The target is the tRNA (cytidine(56)-2'-O)-methyltransferase of a Candidatus Bathyarchaeota archaeon.

Target sequence: MTITVLRLGHRPQRDKRLSTHLILCARALGAEKVIYTGMRDPRLEESIVSVVNEWGGSFDIEYTASHRGVIRNWDGKIVHLTMYGLQAHEASREVKEIDEPLLIVVGGAKVPWDVYEGADWNVSVTTQPHSEVSALAIFMHLLQGDMALQHEFPGGRLKITPNPKGKDVEIEGGRRGRGSAKTKSSEST

Starting binder sequence: SRKEMENNIDLYLDKLDELFDNEDVRRISKLLKSKFKESTTNSIEATYEVKGKTYYVYISDKGIKSN

Predicted complex (target, then binder):
Amino acid sequence: MTITVLRLGHRPQRDKRLSTHLILCARALGAEKVIYTGMRDPRLEESIVSVVNEWGGSFDIEYTASHRGVIRNWDGKIVHLTMYGLQAHEASREVKEIDEPLLIVVGGAKVPWDVYEGADWNVSVTTQPHSEVSALAIFMHLLQGDMALQHEFPGGRLKITPNPKGKDVEIEGGRRGRGSAKTKSSEST
Amino acid sequence: SRKEMENNIDLYLDKLDELFDNEDVRRISKLLKSKFKESTTNSIEATYEVKGKTYYVYISDKGIKSN
Repeated sequence: MTITVLRLGHRPQRDKRLSTHLILCARALGAEKVIYTGMRDPRLEESIVSVVNEWGGSFDIEYTASHRGVIRNWDGKIVHLTMYGLQAHEASREVKEIDEPLLIVVGGAKVPWDVYEGADWNVSVTTQPHSEVSALAIFMHLLQGDMALQHEFPGGRLKITPNPKGKDVEIEGGRRGRGSAKTKSSEST
Repeated sequence: SRKEMENNIDLYLDKLDELFDNEDVRRISKLLKSKFKESTTNSIEATYEVKGKTYYVYISDKGIKSN
């Protein structure tokens, strides 16, 4: 099952941080693409491309003017994350059995009726208000289990090695420190 | 092309989402989709009413004209 996220109603002045966090969350948990609507934001797109280049993997970000064509032409299943939906812990049991491309729609303040009607599932992550980012993260984890946390991102400049008591970062092609500066010291060092 | 006309219908409906209640936009969307399905050309036109006011739209693969 492939996962694409559709972010509705992005506004660069108001939503840059929220949309950035949502898109990075989608990528980290194994979505292959984000499509966003609202106002086109080239700086957001550049930020995401920069993250992909630095940290690796394949990931696409695409602007589209209207969500309607995305939903209408989707060759797979559609989940809409909304606090008015059915409970995520139950809906995920059906959704994770799907062998088709999955579109996860994350809306803004006013979600058009066709999103509710066009979704195969309208799903709520708890009954309480919180963030669309946490809703996406929890739902993607429910779909994939622990595999949601274990995606690989080859070809990045930076790579983390897990460390229980510190930071271990590999830098491919970057400087590993000033080894020449150490050898130029009075001995060394 | 008919794909371009469909895209223009979508754009028009996106504008209506900001003007009218979801129930009204749903009704107008069904009207426009019906006219699109029946049309054999690259254009449609419709008249509809919202809260007692009459609106007109012409949508083609070239664009949107409305009052």

All structures and binding effects described here are computed predictions, and none has been measured.

What does L11N do in the binder's first helix? L11 only grazes the target's A65. The substitution is predicted to be neutral, so the starting design remains the template, the best design so far on which each trial is built. N11 brushes the target's S66 instead. One marginal contact replaces another, which may be why going from nonpolar to polar matters so little.

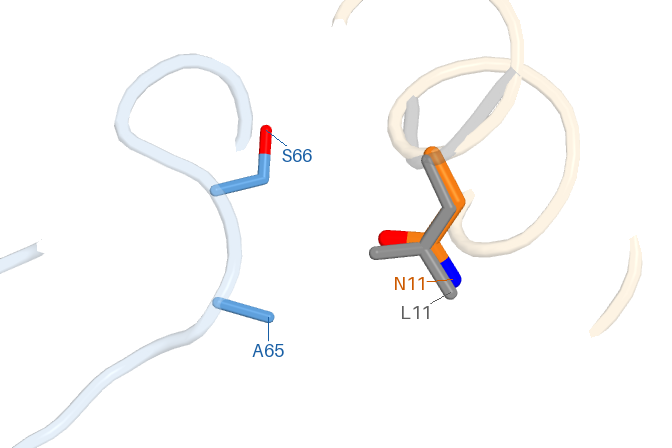
L11N is shown beside the target's A65 and S66, with the old side chain in gray, the new one in orange and target residues in blue. In every panel, a dashed line is a polar contact in that particular model; only those that persist from model to model count as bonds in the text.

How does L11V fare at the same position? It shortens the leucine that grazes A65 while keeping it nonpolar. This substitution is predicted to be tolerated, with no gain, and the template is unchanged. V11 makes no lasting contact with the target, which suggests that the light touch on A65 contributes little.

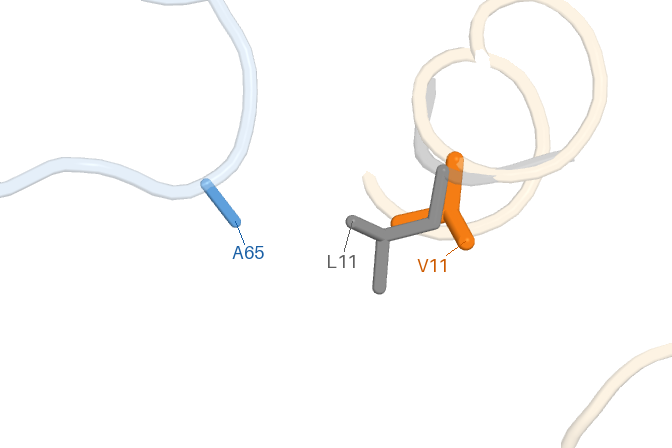
L11V is shown with the target's A65.

What happens with D10N? D10, in the first helix, lies against the target's R68 and forms a salt bridge with R72. The substitution is predicted to be severely damaging and is set aside. The variant has no reliable placement on the target, so new contacts cannot be read. Asparagine has nearly the shape of aspartate but lacks its charge, which points to the attraction to these arginines as the likely loss.

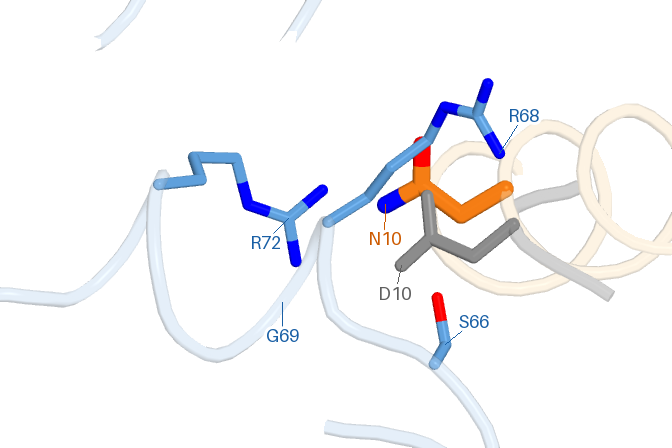
D10N is shown with the target's S66, R68, G69 and R72.

What about D10Q? A longer amide now replaces the aspartate that meets R68 and R72. This is expected to reduce affinity sharply, and D10 stays. Again the binder's position is uncertain. Both amides can form hydrogen bonds, yet neither stands in for aspartate, so the negative charge probably matters here.

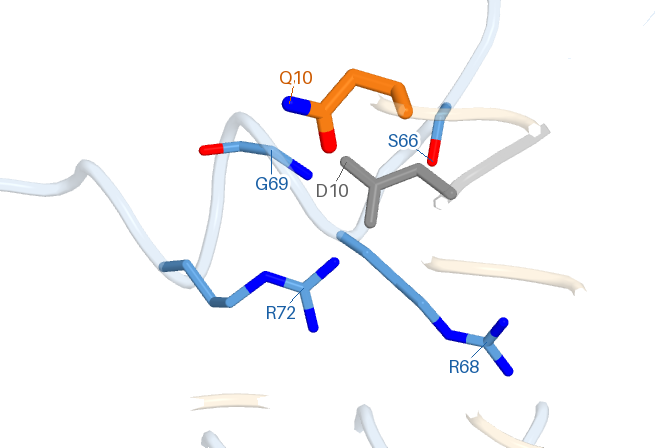
D10Q is shown with the target's S66, R68, G69 and R72.

What is the effect of E6V, one helical turn earlier? E6 rests against the target's R72 and makes a salt bridge with it. The modelled interface deteriorates greatly, and the template keeps E6. No dependable binding arrangement emerges. Valine is short, uncharged and less suited to helices than glutamate, so it plausibly gives up the pairing with R72 and offers nothing in return.

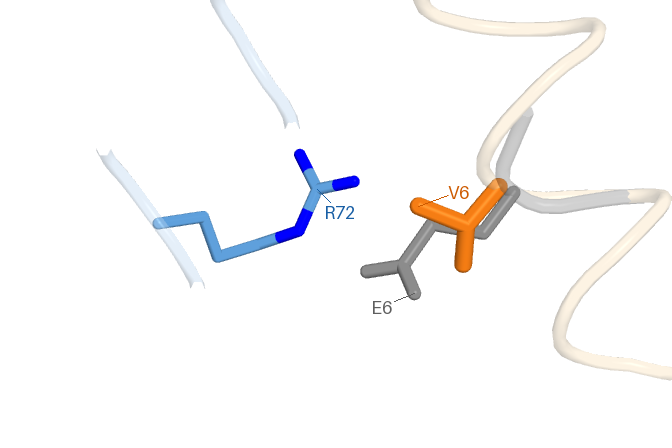
E6V is shown near the target's R72, with the variant overlaid on the template's pose.

How do N22D, V25T and T47Y act together? In the second helix, N22 hydrogen bonds to the backbone of the target's V111 and lies against W113, while V25 lightly touches R68 and W113. T47, in the first strand, has no regular target contact. The combination is predicted to be strongly deleterious and is not kept. With the variant's placement in doubt and the substitutions made together, this trial cannot say which is responsible.

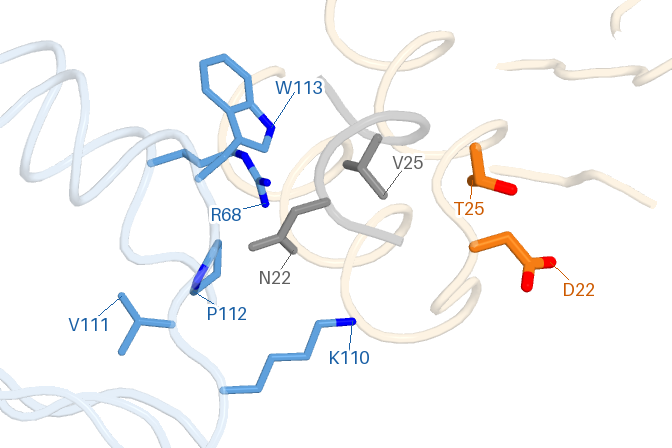
N22D and V25T are overlaid on the template's pose, with the target's R68, K110, V111, P112 and W113.

What comes of combining L11I, L13V and N22S? L11 skims A65, L13 in the same helix leans on R68, and N22 meets the V111 backbone and W113. The set is expected to hurt, and the template stands. The model cannot place this variant with confidence. Smaller side chains at 13 and 22 could leave R68 and W113 less well covered, but neither effect is isolated.

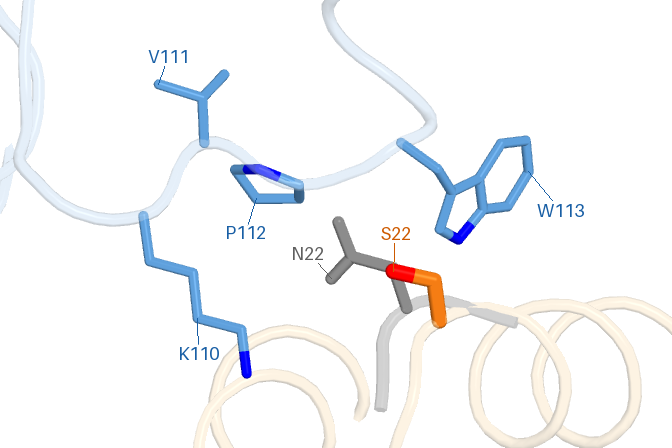
N22S is shown with the target's K110, V111, P112 and W113.

What does N22K do by itself? It puts a long, positive side chain in place of the amide that bonds to V111 and touches W113. The substitution is predicted to be deleterious and is dropped. K22 still lies against W113, but the V111 hydrogen bond disappears, as does the backbone hydrogen bond between the binder's loop residue F20 and the target's K110. A positive charge may also be unwelcome so near that lysine.

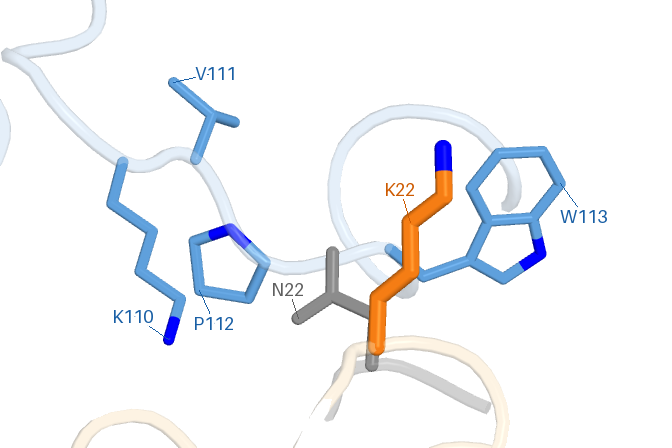
N22K is shown with the target's K110, V111, P112 and W113.

And N22D by itself? The amide facing V111 and W113 becomes a carboxylate of similar size. The modelled interface improves, and this design becomes the template. D22 keeps the W113 contact but loses the same hydrogen bonds as K22, including the one from F20, so the contacts do not explain the difference.

Charge may account for it: aspartate could suit both the neighborhood of K110 and the start of the binder's second helix, where negative residues are often stabilizing. The earlier loss with N22D, V25T and T47Y therefore seems to depend on one or both of the other substitutions.

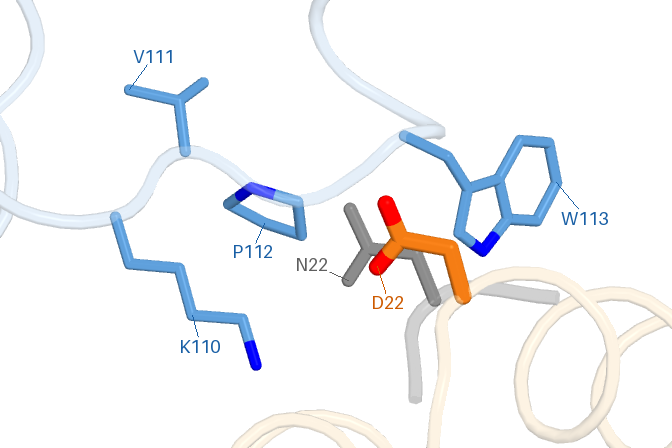
N22D is shown with the target's K110, V111, P112 and W113.

How does the template respond to D10T, D17N and F20K? D10 meets R68 and pairs with R72. D17, further along the first helix, forms a salt bridge with R68, touches P112 and sits near the like charge of the target's D114. F20 just reaches K110. Together the substitutions are expected to hurt badly, and none is retained. No trustworthy pose is found. Removing acids and adding a lysine opposite a basic surface is a likely cause. The loss of D10 might be enough, judging by the earlier trials there, so little can be concluded about 17 or 20.

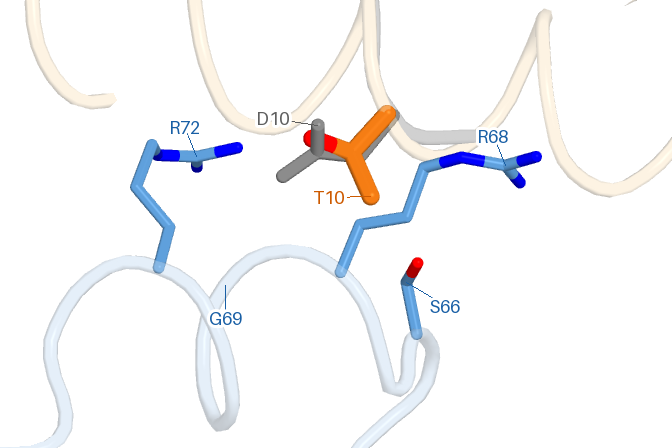
D10T is overlaid on the template's pose, with the target's S66, R68, G69 and R72.

What does L11N do now that the template carries D22? Here L11 makes faint contact with A65 and S66. This time the substitution is predicted to be damaging, and L11 stays. N11 touches and hydrogen bonds to S188, near the very end of the target chain. Chain ends are often mobile, so that bond may be worth little, though this does not explain the decline. The same substitution can evidently behave differently in a different template.

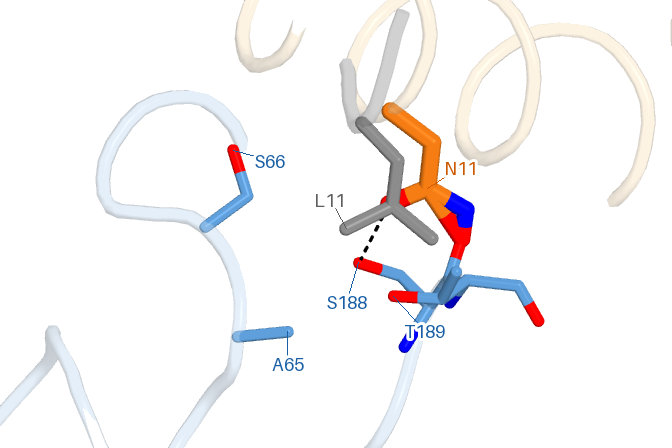
L11N is shown with the target's A65, S66, S188 and T189.

What follows from L11F, L13Y and D14S? L11 lies at the edge of A65 and S66, and L13 rests on R68. D14, also in the first helix, hydrogen bonds to S66 and forms a salt bridge with R68. The modelled interface deteriorates markedly, leaving the template as it is. The binder's location on the target becomes uncertain. The aromatic rings may crowd the helix face, or serine may be a poor replacement for D14, but these possibilities cannot be separated.

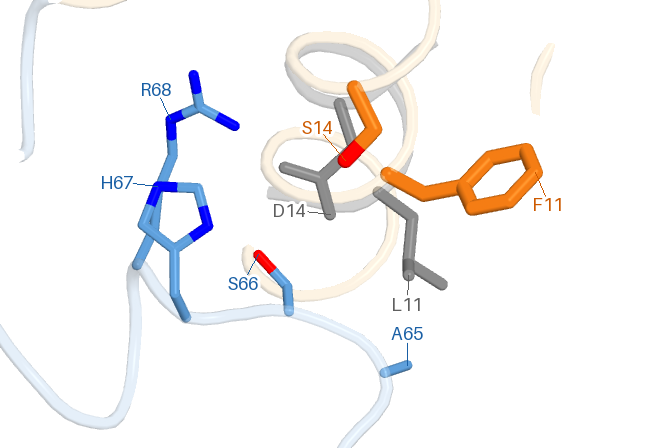
D14S and L11F are shown with the target's A65, S66, H67 and R68.

How does D14T fare alone? It removes the charge from the residue that bonds to S66 and pairs with R68. The substitution is expected to enhance affinity and is carried into the template. T14 hydrogen bonds to both S66 and R68 and nestles against S66. Elsewhere, D10 gains a hydrogen bond to the G69 backbone, D22 touches P112 and bonds to the W113 backbone, and D17 is no longer close to D114.

Threonine's hydroxyl and methyl groups may let the binder seat better, outweighing the lost salt bridge. Since D17 also pairs with R68, the charge at 14 may be dispensable.

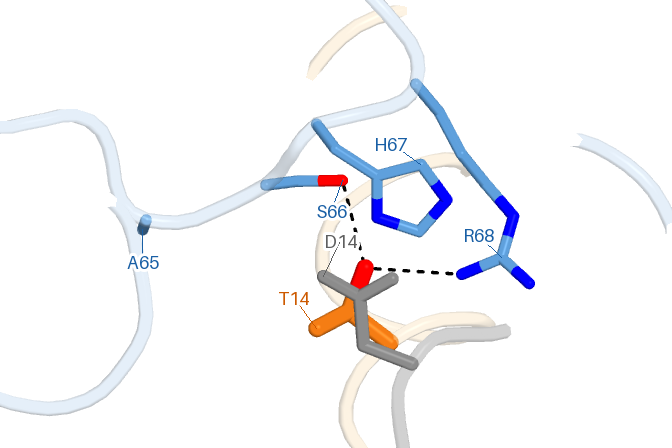
D14T is shown with the target's A65, S66, H67 and R68.

What is the result of M5F? M5, early in the first helix, makes no consistent contact with the target. The substitution is predicted to be deleterious, so the template keeps M5. F5 does not engage the target either, yet D10 loses its bond to G69, and the binder's V25 and S29 lose contact with W113. The ring may act indirectly, by shifting how the binder's helices sit.

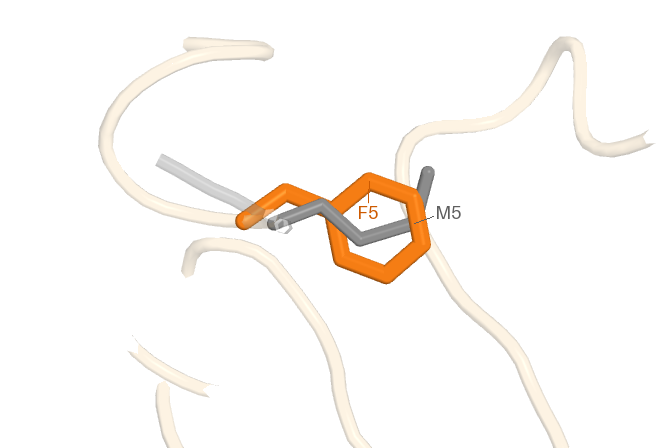
M5F is shown with no target residue close enough to be drawn.

What happens when M5F, L11N and K30D are made together? L11 now rests against A65, while M5 and the second helix's K30 have no sustained target contact. The combination is predicted to be advantageous and becomes the template. F5 and D30 stay clear of the target, and N11 only brushes A65 and S66, so direct contacts do not explain the gain.

K30D makes the binder more negative, which could suit the target's arginines. It is never tested alone, however, so it cannot take the credit, even though neither M5F nor L11N helps singly in the templates tried.

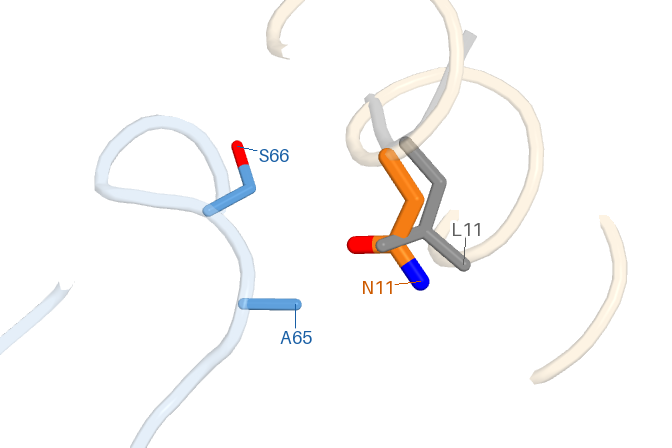
L11N is shown with the target's A65 and S66.

This last template is the best design overall. It carries M5F, L11N, D14T, N22D and K30D, its interface is modelled with confidence, and it is predicted to bind far better than the starting design.

Final binder sequence: SRKEFENNIDNYLTKLDELFDDEDVRRISDLLKSKFKESTTNSIEATYEVKGKTYYVYISDKGIKSN

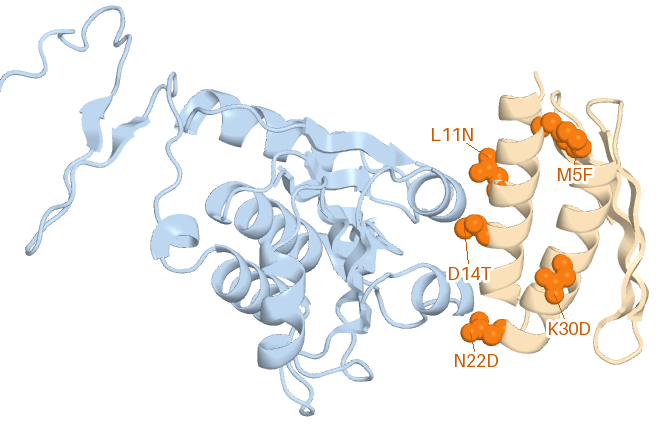
The final complex is shown with the target in pale blue, the binder in pale orange and the side chains that differ from the start as orange spheres.

For this target, the predictions favor a binder whose first helix presents acids to R68 and R72. E6 and D10 pair with R72 and have the clearest support. D17 pairs with R68 and L13 lies against it, though neither is tested alone. At 14, threonine, which hydrogen bonds to S66 and R68, is preferred to aspartate.

At the target's neighboring loop and W113, the favored design bonds to K110 through backbone hydrogen bonds at D17 and F20. It surrounds W113 with D22, R26 and S29, and R26 also forms a salt bridge with the target's E117. Position 22 does best with a short acid.

The predictions argue against removing the charge at 6 or 10 and against lysine at 22. Substitutions at peripheral positions such as 5 and 11 are best judged in the full sequence, because their predicted effects appear to depend on what accompanies them.